Client: How does a small helical binder cover a site that mixes greasy side chains and exposed backbone with a rim of arginines? My target is the pyridoxamine 5'-phosphate oxidase putative domain-containing protein from Mycobacteriales.

Target sequence: MINEREWTQARLVTRRAVRSCLHCSIASVNADGSAHVTPIGSLLLGSLGRGIYFDVFNARLSANVDRCPDVTILAVDSGPMLWSRALMRGRFSRPPGIRLVGAVGPQRSSSPDEIARFHRTVGPLLRTKGGAAAWASLTRVRDVRVDRIETIRMGSLTP

Starting 73-residue minibinder: SSEDDTPEGQEAFLNRVFNIVFAIGLDVEDGDLDDAYRILGVLERMAAASTNPDQKEILEDVIEATREWLAEQ

Co-folded model of the target and the binder:
């Protein structure tokens, strides 16, 4: 079971992943059973084991999770200071990454609070000609249920 | 972005732009304006390097809107 300490760590690593490399990776299953990996930058983790992401510009991912909702999300903190210090000291001072193992829900419209956060984040884009056309439907989200968190292991660097 | 003449390449481009702008928004929520402007620089480099006129136009529009928005924060 996910506890609050693990969840706080997951939220922190996820935010650092987005800040450092502009995305997390989400794995889904293709129709033929092969793996598919999609970059997403919009993962928002909320209450214990719950989150959302905006389901836009992700046609393959969207089709995959409609058929099989199981996903794994990989968040890696790519910060050069974290990695430089770990290499110098022989170990990471904090987890360099996590996997969030779970499933996603059906595509839905955002709630008023999610829309307000969406508007604060991407609202300027909706005022551009290109943004108004390309992101007119950026109000679609999927719920994320996280069942298990796995810290990334790198041998002796992550005792 | 990647191959911009395919549906997958265009989707990857738009997804990358969305990811970058969302990261800027998260920085502003955290009060980290210096990092927000650094990440805006990523869009600026993409626009300078782009050889796709439609994608370049999108990037220039996004950069202008983002810069104006950041100046208000």
């Amino acid at each position: 079971m996910i506890n609050e300490r693990e969840w706080t760590q997951a939220r922190l690593v996820t935010r650092r992943a987005v800040r450092s490399c502009l995305h997390c990776s989400i794995a889904s299953v293709n129709a033929d059973g092969s793996a598919h990996v999609t970059p997403i930058g919009s993962l928002l983790l909320g209450s214990l084991g719950r989150g959302i992401y905006f389901d836009v510009f992700n046609a393959r991912l969207s089709a995959n999770v409609d058929r099989c909702p199981d996903v794994t999300i990989l968040a890696v903190d790519s910060g050069p200071m974290l990695w430089s210090r770990a290499l110098m000291r022989g170990r990471f001072s904090r987890p360099p990454g996590i996997r969030l193992v779970g499933a996603v829900g059906p595509q839905r419209s955002s709630s008023p609070d999610e829309i307000a956060r969406f508007h604060r984040t991407v609202g300027p884009l909706l005022r551009t000609k290109g943004g108004a056309a390309a992101w007119a439907s950026l109000t679609r989200v999927r719920d994320v249920r996280v069942d298990r968190i796995e810290t990334i292991r790198m041998g002796s660097l992550t005792p | 972005s990647s191959e911009d003449d395919t549906p997958e390449g265009q989707e990857a481009f738009l997804n990358r732009v969305f990811n970058i702008v969302f990261a800027i928004g998260l920085d502003v929520e955290d009060g980290d304006l210096d990092d927000a402007y650094r990440i805006l620089g990523v869009l600026e480099r993409m626009a300078a390097a782009s050889t796709n006129p439609d994608q370049k136009e999108i990037l220039e529009d996004v950069i202008e809107a983002t810069r104006e928005w950041l100046a208000e924060q």

Consultant: It has to bury the nonpolar surface while giving polar groups suitable partners. The starting design lays helix 1 along the site, with helices 2 and 3 touching the flanks. All structures and binding outcomes here are computational estimates, and none has been measured.

Client: Does the binder bind the target better with L26P?

Consultant: No, it is predicted to bind far worse. Binder L26, in helix 1, rests against target V18, and the proline variant has no reliable placement on the target. Proline lacks the backbone NH that a helix needs, so it probably distorts the main binding helix.

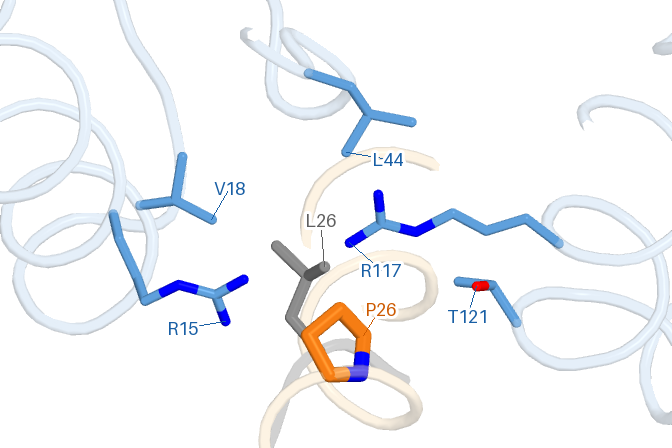
L26P is overlaid on the earlier pose near target R15, V18, L44 and T121, with the old side chain gray, the new one orange and target residues blue. Each close-up shows one of several predicted models, with close polar atoms joined by dashes; the discussion ignores those that don't recur across predictions.

Client: True or false: N19H makes it a weaker binder.

Consultant: True, it becomes far weaker in the prediction. Binder N19, in helix 1, fits against target I40 and G41 and hydrogen-bonds to the G41 backbone. With histidine, no convincing bound arrangement emerges. The ring may be too bulky to replace a small amide so close to the target's main chain.

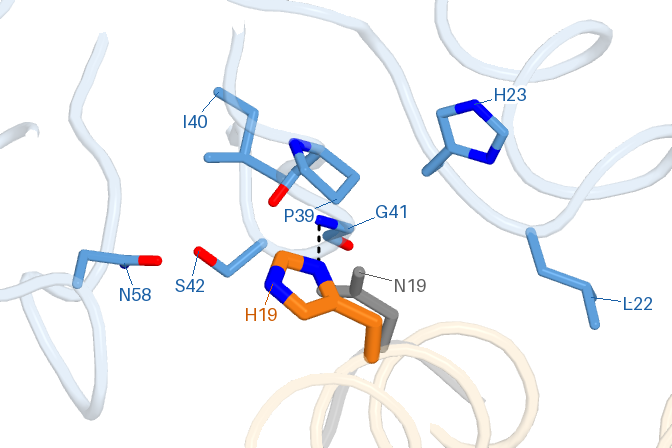
N19H is shown with target P39, I40, G41 and S42.

Client: Does I63V impair binding?

Consultant: No, it greatly improves predicted binding, and this variant becomes the working design. Neither side chain at this helix 3 position keeps contact with the target. Elsewhere, binder F18 gains target F57, binder V21 gains target P124, and binder N19 adds a hydrogen bond to the target's P39 backbone. Binder V17 loses target W135, and binder E29 loses its salt bridge to target R120. Trimming a methyl group may let the helices settle differently, though the contacts don't establish the cause.

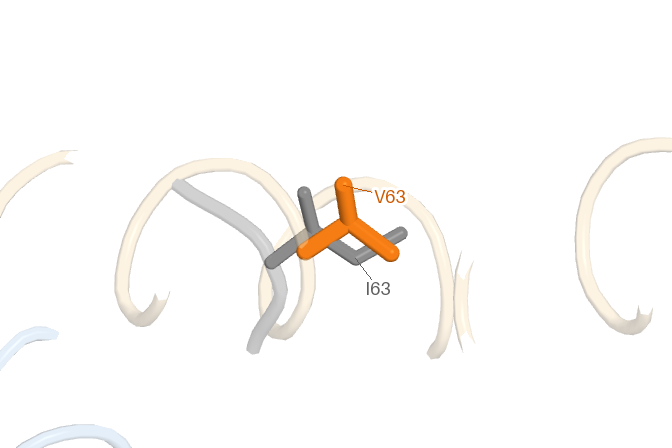
I63V is shown with no target residue near enough to draw.

Client: Does N15W reduce the binder's affinity?

Consultant: Yes, computed affinity falls sharply. Binder N15, in helix 1, hydrogen-bonds to the target's P39 backbone and touches F57. Tryptophan keeps both interactions and adds packing against target P39, I40 and V56. However, binder N19 and D61 lose their hydrogen bonds to the backbones of target P39 and K129, respectively. The large ring plausibly nudges the binder out of register.

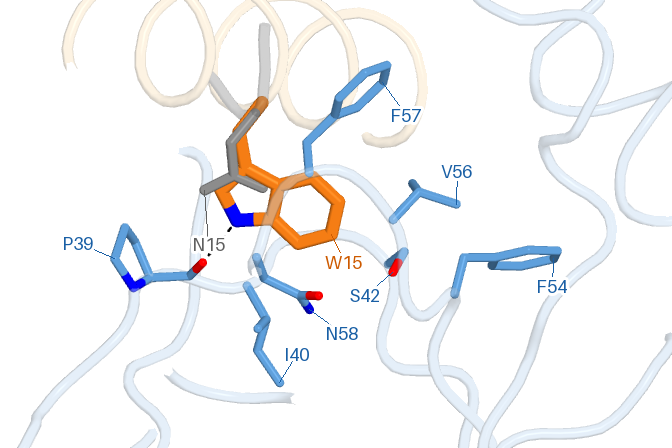
N15W appears among target P39, I40, V56 and F57.

Client: Does the W69F variant enhance binding?

Consultant: No, modelled binding is essentially unaltered. Either ring on helix 3 lies against target G123, P124 and R127, so the smaller aromatic seems sufficient. The working design keeps W69.

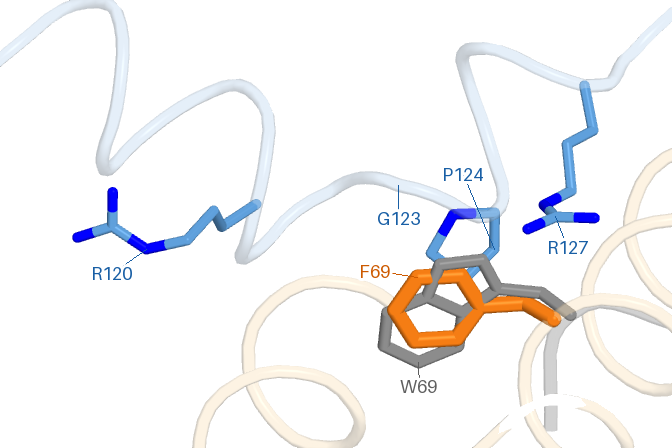
W69F is drawn beside target R120, G123, P124 and R127.

Client: I'm deciding whether to order R38K. Does it bind better or worse than the working design?

Consultant: Worse; binding is expected to drop. Binder R38 reaches from helix 2 to hydrogen-bond with the backbone of target R19, whereas lysine finds no lasting partner. Binder F18 also loses target W135 and binder I20 loses target L22, despite some new packing elsewhere. Arginine's longer reach and branched donor group probably matter here.

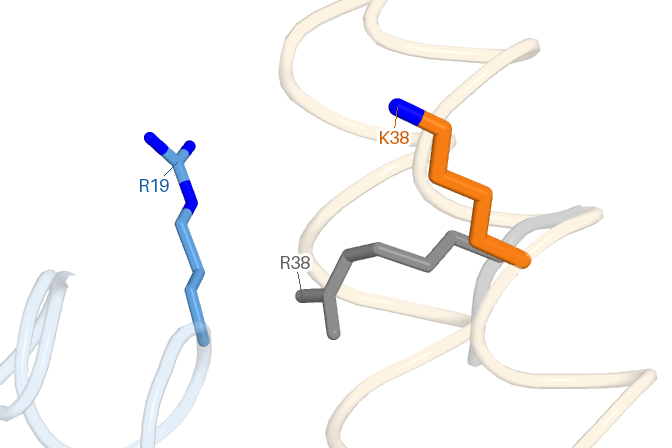
R38K is shown with target R19.

Client: Is binding better with F22L?

Consultant: No, the prediction is worse. Binder F22, in helix 1, sits among target G41, S42, L44, F54, T121 and V122. Leucine no longer reaches L44 or F54, suggesting that it underfills this pocket. Binder A23 and L26 pick up packing nearby, but binder D35 loses its salt bridge to target R19.

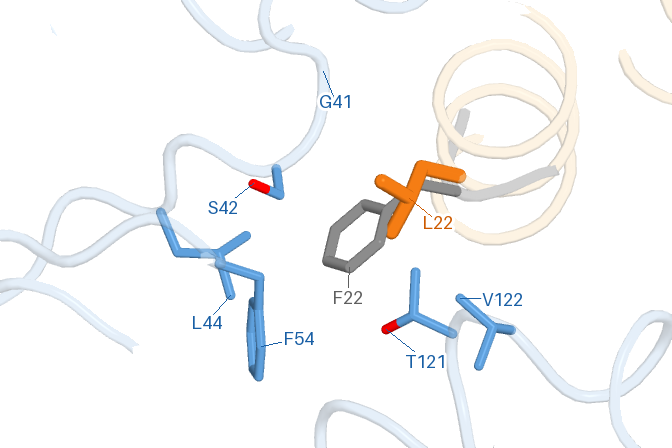
F22L appears among target S42, L44, F54, T121 and V122.

Client: True or false: D27S weakens the binder.

Consultant: False, it is predicted to bind more strongly, and D27S joins I63V in the working design. Binder D27, in helix 1, forms salt bridges with target R15 and R19; serine instead hydrogen-bonds to R19 and rests against it. Binder A23 gains target V18 and L22, while binder F18 loses target W135. With binder E29, D30, D32 and D35 already serving these arginines, removing an aspartate may ease crowding of charges and allow a closer fit.

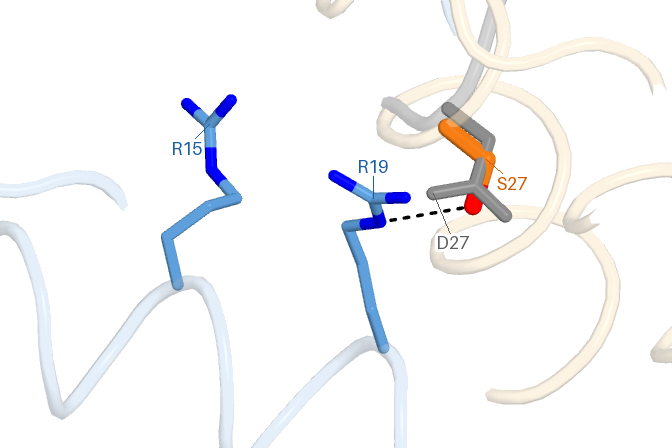
D27S is drawn with target R15 and R19.

Client: Does S27A then impair binding?

Consultant: No, computed binding is left intact. Alanine still touches target R19 but cannot hydrogen-bond through its side chain. The previous round's gain therefore seems to owe more to removing aspartate than to adding a hydroxyl. S27 stays.

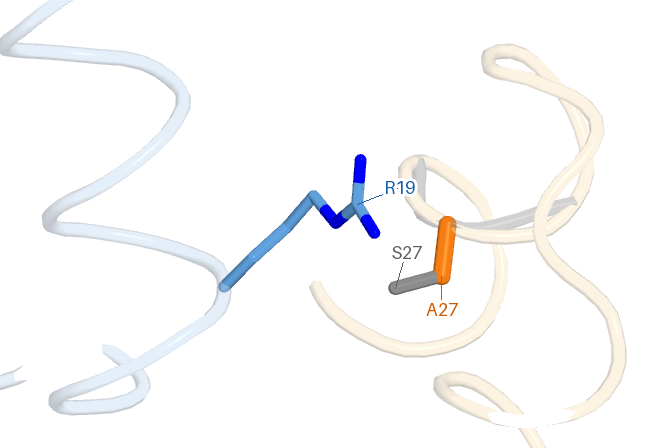
S27A is shown beside target R19.

Client: Does L26F reduce affinity?

Consultant: No, expected affinity stays about as it is. Binder L26 now touches target R15, V18 and T121, and phenylalanine adds R19 and L44. Meanwhile binder F22 gives up target L44 for F118, and binder F18 also changes partners. Packing appears to be redistributed with no net benefit, and L26 is retained.

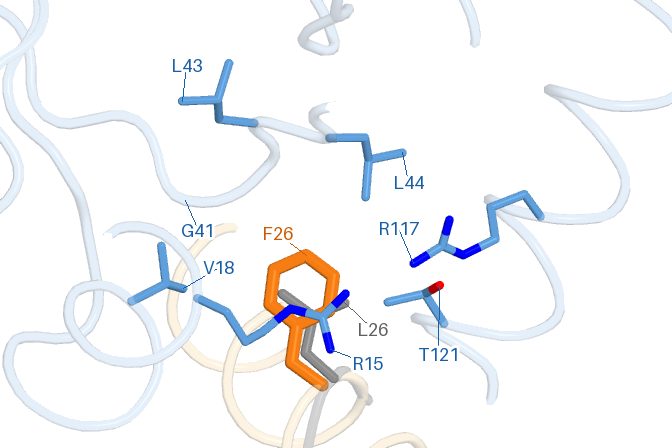
L26F appears with target R15, V18, L44 and T121.

Client: Does E68K enhance binding?

Consultant: No, predicted binding hardly changes. Both side chains on helix 3 only graze target R127, which probably explains why reversing the charge matters so little.

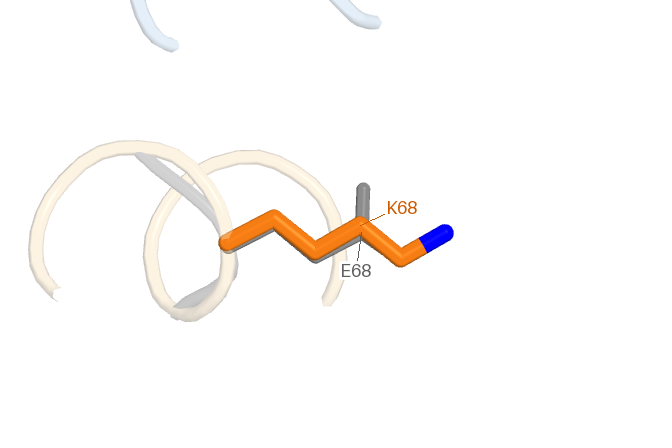
E68K is shown without target residues, none being close enough to draw.

Client: If I order D5N, should I expect better or worse binding than the working design?

Consultant: Neither, it is modelled as about the same. This position lies in a loop near the binder's N-terminus, where neither the acid nor the amide steadily engages the target.

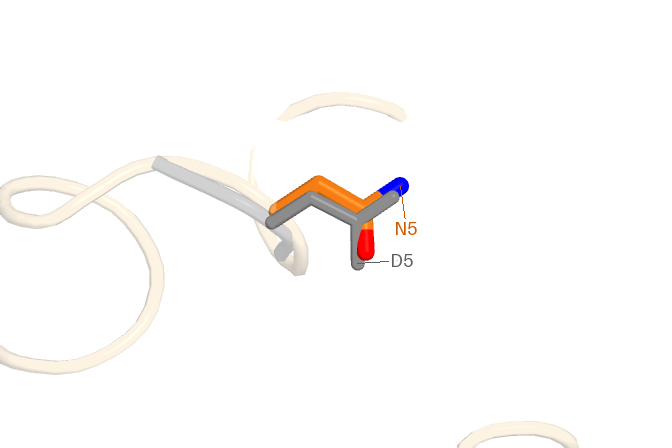
D5N is shown with no target residue in drawing range.

Client: Does the binder do better with A65E?

Consultant: No, its computed binding is about the same. Binder A65, in helix 3, lies against target R127 and T128. Glutamate keeps those contacts and adds a salt bridge to R127, with some extra packing elsewhere. At the rim, that ion pair may only repay the cost of displacing water.

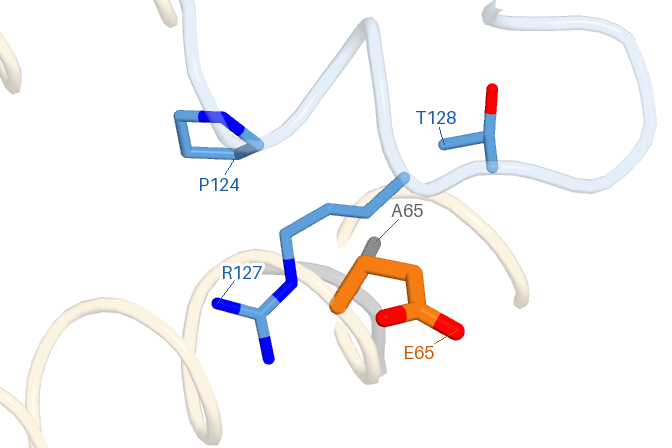
A65E is drawn near target P124, R127 and T128.

Client: True or false: E29D makes the binder weaker.

Consultant: False; predicted binding barely shifts. Binder E29, near the end of helix 1, forms salt bridges with target R15 and R117. The shorter aspartate loses both and merely brushes target T121, so these bridges seem to contribute little overall.

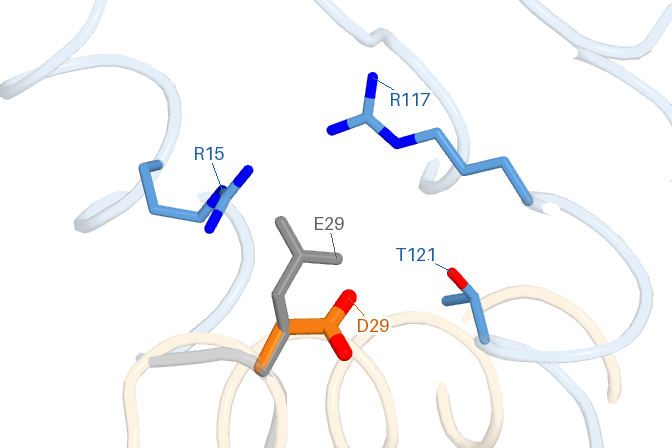
E29D appears with target R15, R117 and T121.

Client: Does V42W impair binding?

Consultant: No, binding is expected to hold. Valine and tryptophan both meet target L22 from helix 2. There appears to be room for the larger ring, but it finds no additional partner.

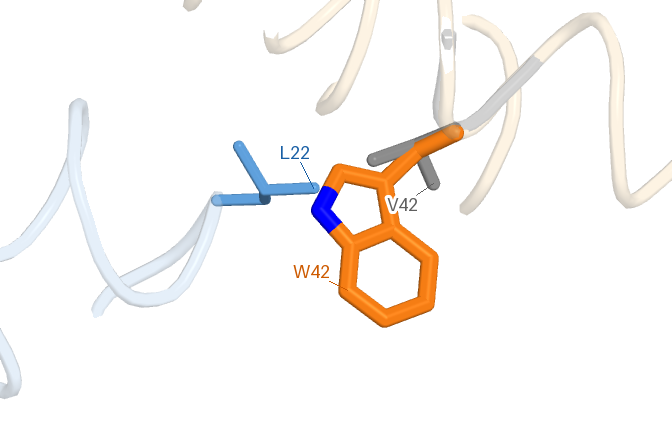
V42W is shown next to target L22.

Client: Does L14Y lower the affinity?

Consultant: No, modelled affinity stays much the same. Binder L14, early in helix 1, contacts target F57 and W135, and so does tyrosine. This aromatic patch seems to accept either kind of nonpolar surface.

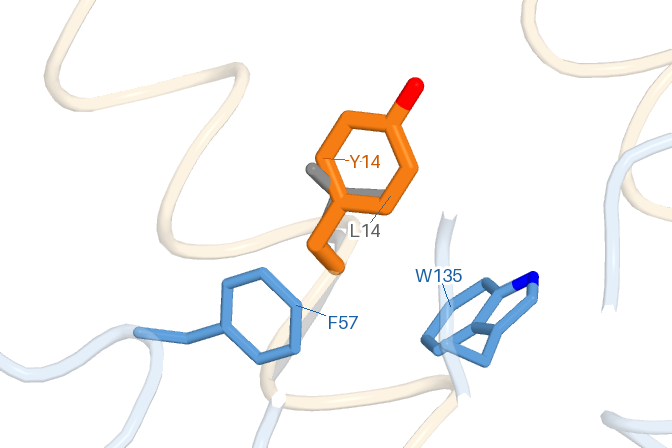
L14Y is drawn with target F57 and W135.

Client: Does the E68L variant enhance binding?

Consultant: No, the prediction is practically unaltered. Like glutamate and lysine, leucine only skims target R127. Binder F18 gains contact with target F54, without evident benefit.

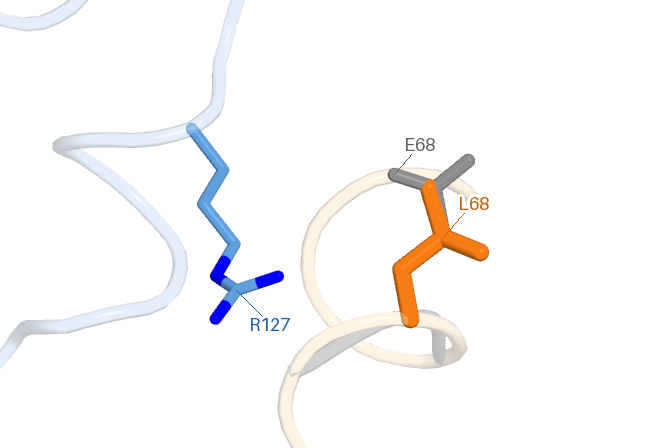
E68L appears near target R127.

Client: I'm considering A23S. Is it better or worse than the working design?

Consultant: Neither, computed binding is similar. Binder A23, in helix 1, nestles against target V18 and L22. Serine keeps L22 and trades packing on V18 for a hydrogen bond to its backbone. Binder F18 regains target W135, while binder S27 loses its packing against target R19. These exchanges may roughly cancel.

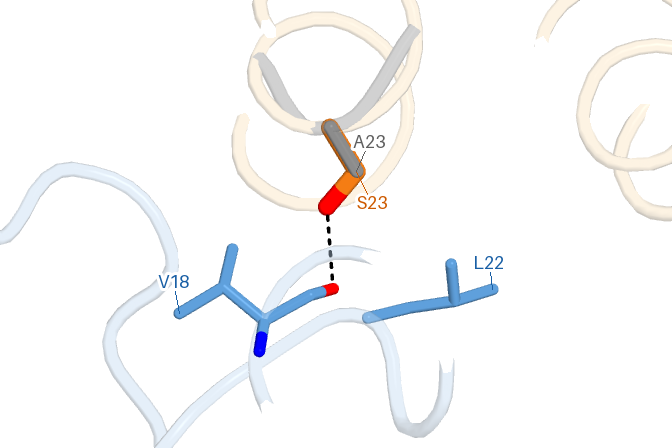
A23S is shown with target V18 and L22.

Client: Does the binder bind better with A65K?

Consultant: No, it is predicted to bind about as well. Lysine keeps alanine's contacts with target R127 and T128, and among other small shifts, binder E57 gains a salt bridge to target K129. Since alanine, glutamate and lysine fare alike, charge seems unimportant at this position.

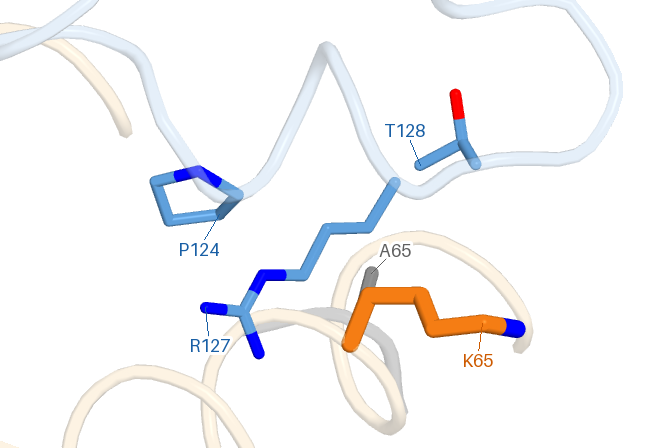
A65K is drawn beside target P124, R127 and T128.

Client: Which design comes out best overall?

Consultant: The I63V/D27S variant, which is predicted to bind far better than the start and has a confidently modelled interface. No other mutation is carried forward.

Final sequence: SSEDDTPEGQEAFLNRVFNIVFAIGLSVEDGDLDDAYRILGVLERMAAASTNPDQKEILEDVVEATREWLAEQ

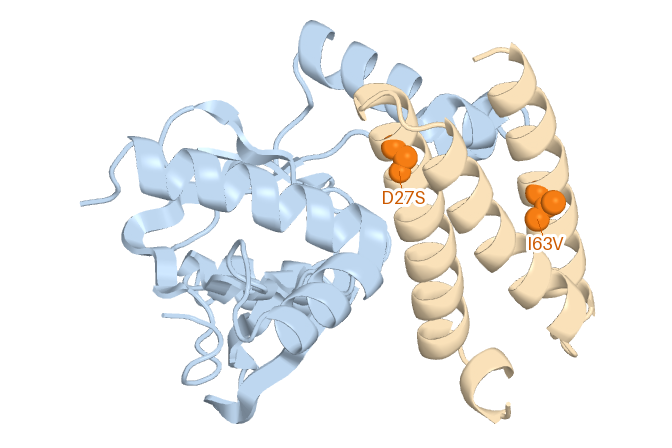
The final complex shows the target in pale blue and the binder in pale orange, with the I63V/D27S side chains as orange spheres.

Client: So what does this target want from a binder?

Consultant: The predictions favor a closely seated helix 1. On the binder, keep aromatic F22 for the pocket lined by target L44 and F54, supported by nonpolar L14, F18, V21 and L26. Keep the compact amides N15 and N19 against the target's backbone at P39 and G41, and R38 reaching the backbone of target R19.

They also favor a small neutral residue at binder position 27, and valine over isoleucine at 63, even without direct target contact. Binder D30, D32 and D35 pair with the arginine rim, though no mutation tests them. Binder positions 14, 42 and 69 tolerate the alternative rings tried, while 65 and 68 accept either charge.

Avoid proline within helix 1, bulky rings at binder positions 15 and 19, and shortening F22 to leucine or R38 to lysine. In these predictions, an extra salt bridge or a larger contact patch does not by itself improve binding; the fit of helix 1 and its hydrogen bonds to the target's backbone appear to matter more.